# Nanobody mutants against ribosomal protein bS20

The target is small ribosomal subunit protein bS20 from Bacteria candidate phyla.

Target sequence: MPKSKSVLKRIRQNRKRYLENRSKKRRLRTMMKKLLTTDKREEAQKLLPMVQSIIDKSVQDRIIHKNTAARYKRKLYHHLASLP

Starting nanobody, numbered sequentially rather than by an antibody scheme: QVQLQESGGGLVQAGGSLRLSCAGSGRIEGFLFVAWFRQAPGKEREFVSSILMADGSTVYRDSVKGRFTIARDNAANAVYLQMNSLKPEDTAVYYCAAIGPRNGRRYWGQGTQVTVSS

All structures and outcomes here come from computation, and none from measurement.

## 1. Leu52→Ser

The Leu52→Ser mutant is predicted to bind worse than the starting design. In CDR2, Leu52 packs against target Arg74, Tyr77 and His78. With serine, the complex cannot be modelled reliably, so no new contacts can be assigned. A short polar side chain probably cannot cover this helical surface as leucine does. The starting nanobody remains the working design.

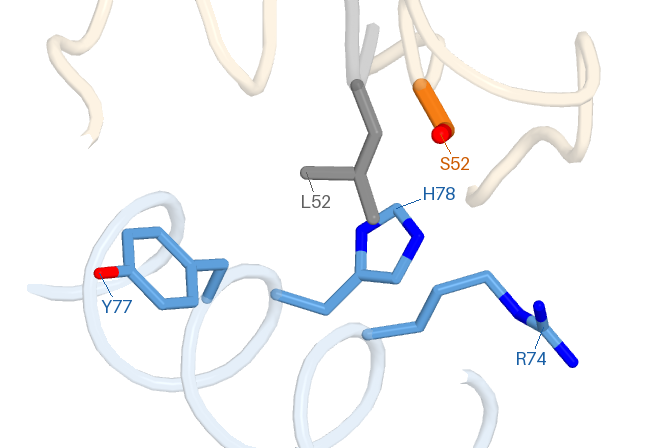
Leu52→Ser beside target Arg74, Tyr77 and His78, with the old side chain gray, the new one orange and target residues blue. Throughout, dashed lines are the polar contacts of just the one model drawn; only those that persist from model to model count as bonds in the text.

## 2. Gly104→Phe

With Gly104→Phe, the nanobody is predicted to bind better. This CDR3 glycine offers only a backbone hydrogen bond to target Gln45. Phenylalanine keeps that bond and lays its ring against target Gln45, Leu48 and Pro49, so the gain plausibly comes from burying nonpolar surface that glycine leaves uncovered. The mutant becomes the working design.

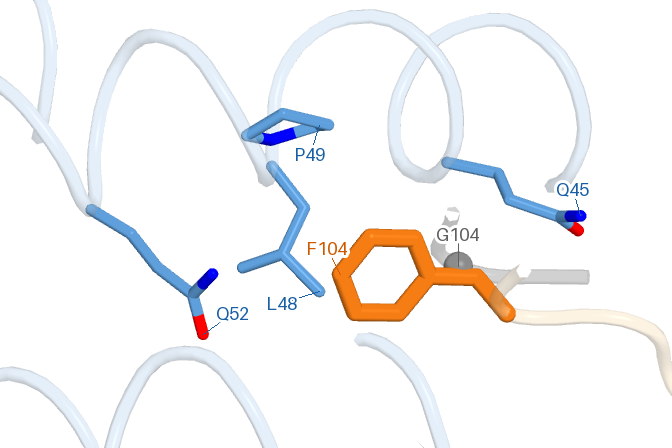
Gly104→Phe with target Gln45, Leu48, Pro49 and Gln52.

## 3. Leu52→Met + Arg105→Asp

Leu52→Met + Arg105→Asp also improves predicted binding. Met52 retains leucine's packing on target Arg74 and Tyr77, though not on His78. In CDR3, Arg105 only grazes target Gln45, and Asp105 has no persistent contact in this model. Neighbouring packing shifts: binder Phe33 trades target Leu80 for Tyr77 and His78, binder Ile99 moves from target Leu80 to Ala81, and binder Phe47 loses Ala81.

Flexible methionine may let the interface settle, or aspartate may suit a target rich in lysine and arginine. The two effects cannot be separated, and both mutations are carried forward.

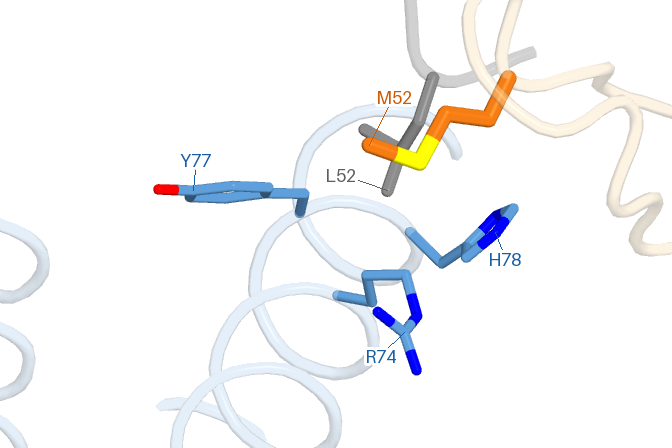
Leu52→Met with target Arg74, Tyr77 and His78.

## 4. Phe33→Val

The Phe33→Val mutant is predicted to bind better than the working design. In CDR1, Phe33 touches target Tyr77, His78 and Ala81, whereas valine reaches only Ala81. Around it, binder Ser50 gains a hydrogen bond to target His78, and binder Met52 and Phe47 pick up His78 and Ala81, respectively. Binder Phe104 loses a contact with target Tyr77, and binder Arg106 its hydrogen bond to the target Leu80 backbone.

Removing the rigid ring may give neighbouring side chains room to engage the helix. Val33 joins the working design.

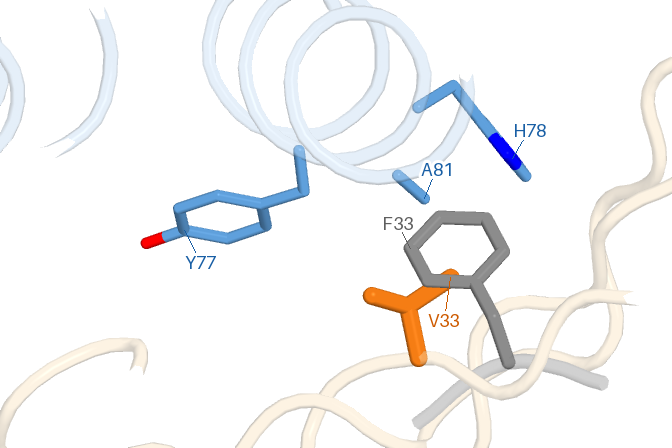
Phe33→Val with target Tyr77, His78 and Ala81.

## 5. Leu32→Asn + Ser50→His

Leu32→Asn + Ser50→His is predicted to bind far worse. Leu32 in CDR1 rests on target Tyr77, a contact that polar asparagine does not maintain. In CDR2, His50 preserves serine's hydrogen bond to target His78 and adds packing on His78 and Ala81. However, binder Ser57 loses its backbone hydrogen bond to His78, and binder Phe47 and Ile99 lose target Ala81 and Leu80, respectively. Binder Phe104 and Arg106 regain the contacts lost in the previous mutant.

Lost packing at position 32, crowding at position 50, or both could be responsible. Neither mutation is kept.

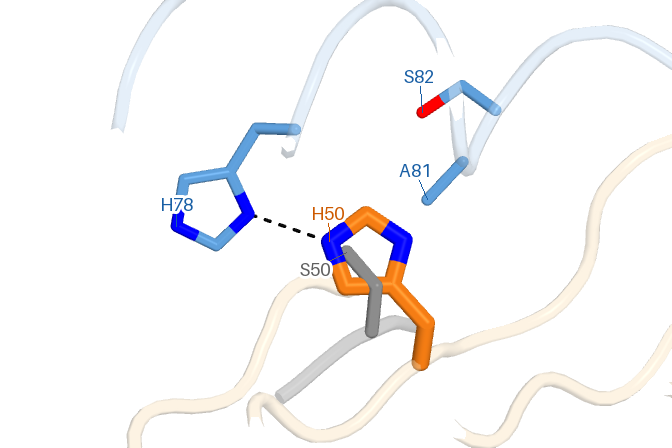
Ser50→His with target His78, Ala81 and Ser82.

## 6. Arg106→Gln

Predicted binding is about the same with Arg106→Gln. In CDR3, Arg106 packs on target Arg41 despite their like charges and hydrogen-bonds to the target Leu83 backbone. Glutamine keeps both contacts and replaces the charge clash with a hydrogen bond to Arg41, while binder Trp108 gains packing on target Pro84. The contacts look more favorable and do not explain the lack of improvement. Arg106 stays.

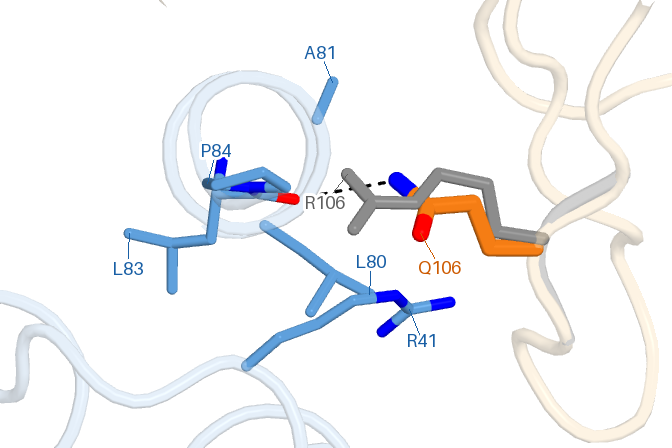
Arg106→Gln with target Arg41, Leu80, Ala81, Leu83 and Pro84.

## 7. Asn103→Thr + Phe104→Leu

The Asn103→Thr + Phe104→Leu mutant is predicted to bind about as well as the working design. These CDR3 positions keep their backbone hydrogen bonds, from 103 to target Gln45 and from 104 to target Arg41 and Gln45. Like phenylalanine, Leu104 packs on target Gln45, Leu48 and Leu80, though it misses Pro49. A sizeable aliphatic side chain therefore seems able to stand in for the ring. The working design is unchanged.

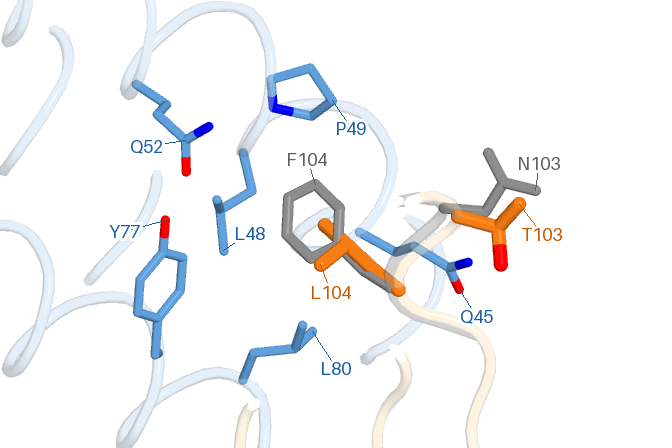
Asn103→Thr + Phe104→Leu with target Gln45, Leu48, Pro49, Gln52, Tyr77 and Leu80.

## 8. Pro101→Arg + Arg106→Gln

Pro101→Arg + Arg106→Gln makes no clear difference to predicted binding. Neither proline nor arginine at CDR3 position 101 holds a contact with the target, which probably explains the tolerance. Gln106 again hydrogen-bonds to target Arg41, and binder Trp108 again meets target Pro84. The pair is not adopted.

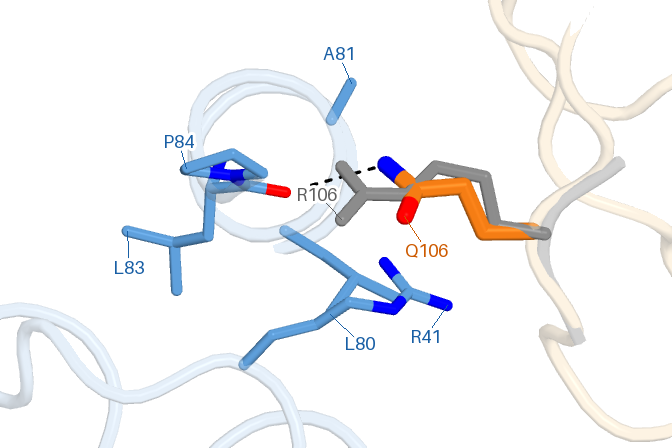
Arg106→Gln with target Arg41, Leu80, Ala81, Leu83 and Pro84.

## 9. Ser50→Tyr + Arg106→Leu

With Ser50→Tyr + Arg106→Leu, the nanobody is predicted to bind far worse. No dependable arrangement of the complex emerges, so the new contacts are unknown. Tyrosine may be too large for the space where Ser50 bonds to target His78, and leucine's side chain cannot hydrogen-bond to the target Leu83 backbone as arginine or glutamine could. Either might account for the drop, and both are discarded.

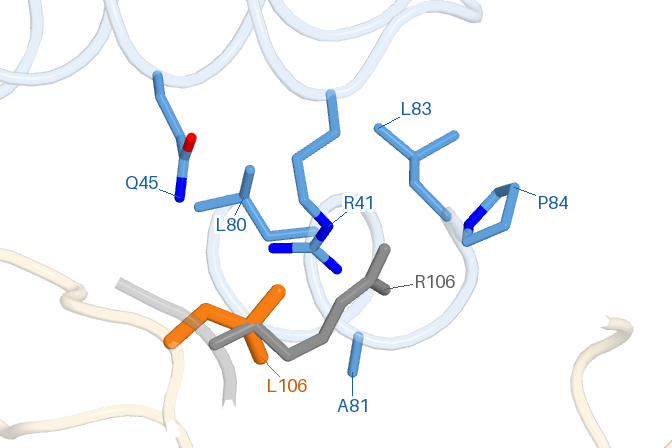
Arg106→Leu with target Arg41, Gln45, Leu80, Ala81, Leu83 and Pro84.

## 10. Thr58→Ala + Arg106→Gln

The prediction for Thr58→Ala + Arg106→Gln is about level with the working design. Position 58 in CDR2 only brushes target His78, whether as threonine or alanine. Gln106 repeats its hydrogen bond to target Arg41, and the contact between binder Trp108 and target Pro84 reappears, again without evident benefit. Neither mutation is retained.

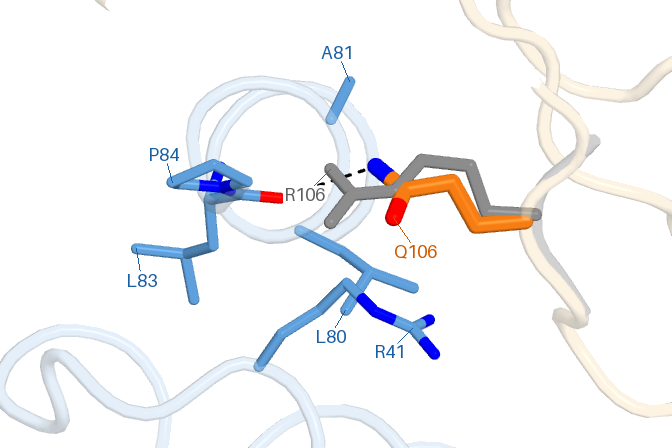
Arg106→Gln with target Arg41, Leu80, Ala81, Leu83 and Pro84.

## 11. Thr58→Ala

Alone, Thr58→Ala leaves predicted binding essentially unchanged. The marginal contact with target His78 persists, suggesting that threonine's hydroxyl and methyl groups contribute little to the interface. Thr58 remains.

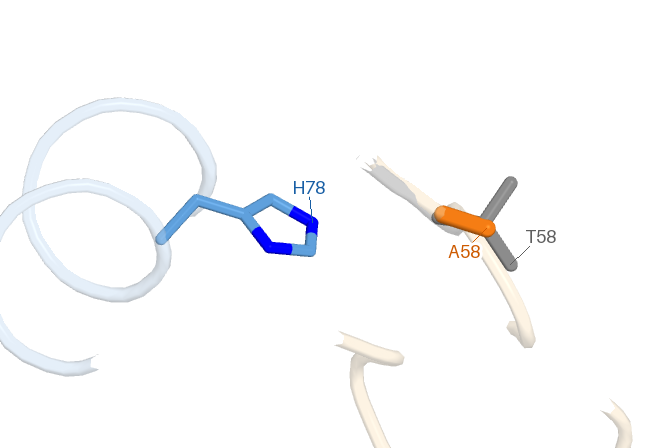
Thr58→Ala with target His78.

## 12. Leu32→Phe

The Leu32→Phe mutant is predicted to bind far worse. Although also hydrophobic, phenylalanine fails to hold leucine's contact with target Tyr77. Binder Val33 now touches Tyr77 and binder Arg106 bonds to the target Leu80 backbone, but binder Phe104 loses its backbone hydrogen bond to target Arg41.

Since asparagine also lost the Tyr77 contact, this position appears to need leucine's shape as well as its nonpolar character. Leu32 is kept.

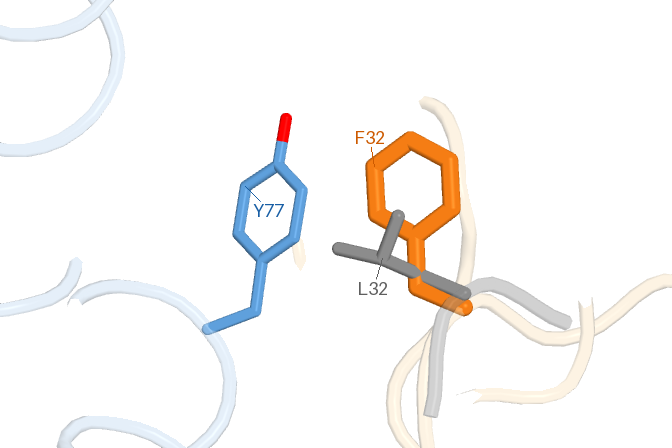
Leu32→Phe with target Tyr77.

## 13. Val33→Met + Asp55→Glu

Val33→Met + Asp55→Glu is predicted to bind much as the working design does. Met33 extends beyond target Ala81 to Tyr77 and His78, while in CDR2 the salt bridge from Asp55 to target Arg74 gives way to simple packing by Glu55. Binder Met52 loses target His78, and binder Phe104 its backbone bond to target Arg41. In exchange, binder Arg106 bonds to the target Leu80 backbone and binder Trp108 meets target Pro84. Gains and losses may cancel, and the pair is set aside.

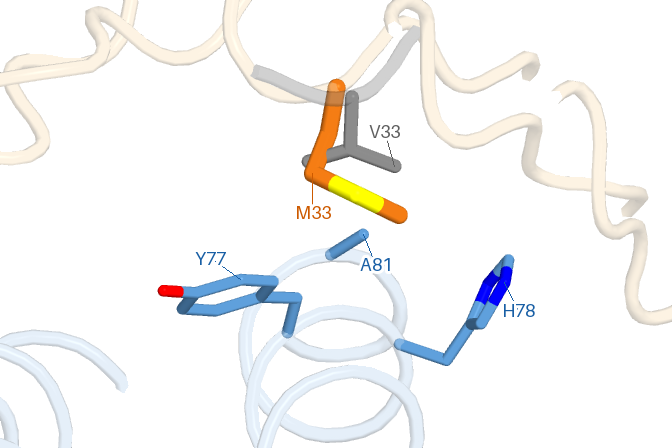
Val33→Met with target Tyr77, His78 and Ala81.

## 14. Met52→Lys + Val59→Phe

For Met52→Lys + Val59→Phe, predicted binding is worse. Both CDR2 residues originally pack on target His78, and Met52 also on Tyr77. The mutant docks differently: Lys52 packs on target Thr37, bonds to its backbone and forms a salt bridge with target Asp39, while Phe59 lies against target Asp39, Lys40 and Pro84.

A positive charge near target Arg74, or extra bulk beside His78, may disfavor the original placement. The working design stands.

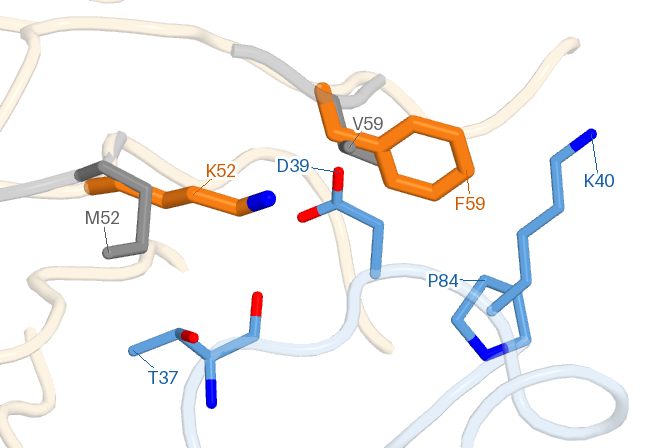
Met52→Lys + Val59→Phe with target Thr37, Asp39, Lys40 and Pro84, the old binder overlaid on the new pose.

## 15. Gly100→Ser

Gly100→Ser has little effect on predicted binding. This CDR3 position makes no lasting target contact with either residue, and the loop apparently accommodates the small side chain. Gly100 is retained.

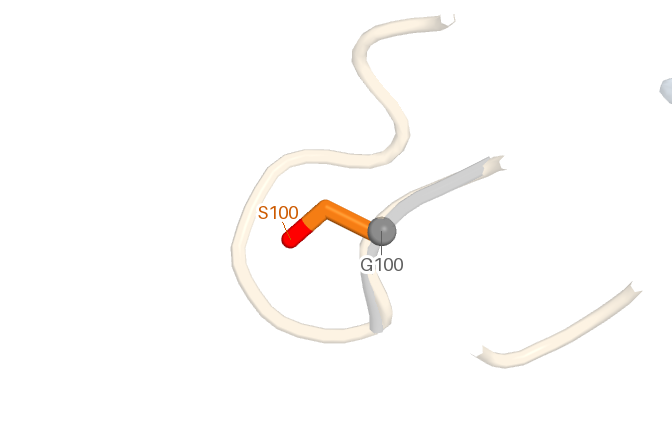
Gly100→Ser, with no target residue near enough to be drawn.

## 16. Thr58→Ile

The Thr58→Ile mutant is predicted to bind about as well as the working design. Isoleucine, like threonine and alanine, only skims target His78, so the added nonpolar bulk seems to find nothing to bury against. It is not adopted.

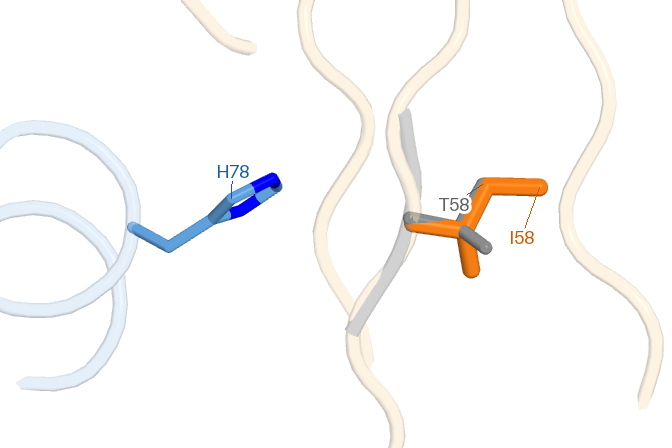
Thr58→Ile with target His78.

## Final design and target preferences

The best design is mutant 4, carrying Phe33→Val + Leu52→Met + Gly104→Phe + Arg105→Asp. It is predicted to bind far better than the starting nanobody, with a confidently modelled interface.

Final sequence: QVQLQESGGGLVQAGGSLRLSCAGSGRIEGFLVVAWFRQAPGKEREFVSSIMMADGSTVYRDSVKGRFTIARDNAANAVYLQMNSLKPEDTAVYYCAAIGPRNFDRYWGQGTQVTVSS

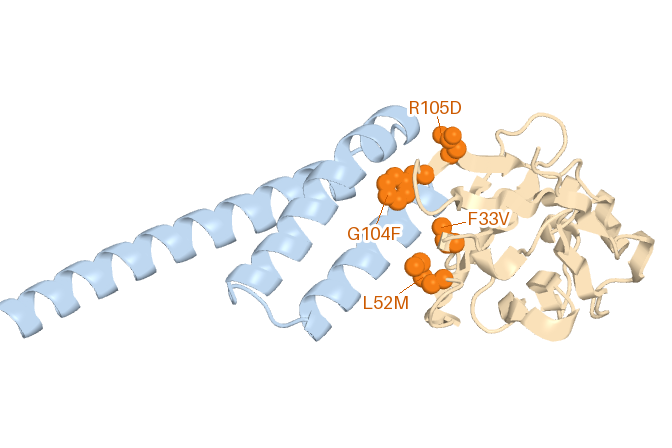
The final complex, with the target pale blue, the binder pale orange and side chains that differ from the start as orange spheres.

On the target helix bearing Arg74, Tyr77, His78 and Ala81, the predictions favor closely fitted, mostly nonpolar side chains. These are leucine at binder position 32, valine rather than phenylalanine at 33, and methionine or leucine at 52. Binder Ser50, Ser57 and Val59 surround target His78, and binder Asp55 pairs with target Arg74. Framework Phe37 and Phe47, with CDR3 Ile99, cover the target's end from Leu80 to Pro84.

At target Gln45, Leu48 and Pro49, the predictions favor a large hydrophobic residue at binder position 104, phenylalanine or leucine, supported by CDR3 backbone hydrogen bonds. Binder Asp105 also bonds to Gln45 in the final model. Position 106 accepts arginine or glutamine, while the substitutions tried at 58, 100, 101 and 103 offer no predicted gain.

The clearest changes to avoid are phenylalanine at binder position 32 and serine at 52. Asn32, His50, Tyr50, Lys52, Phe59 and Leu106 are also suspect, although each appears only in a double mutant predicted to bind worse.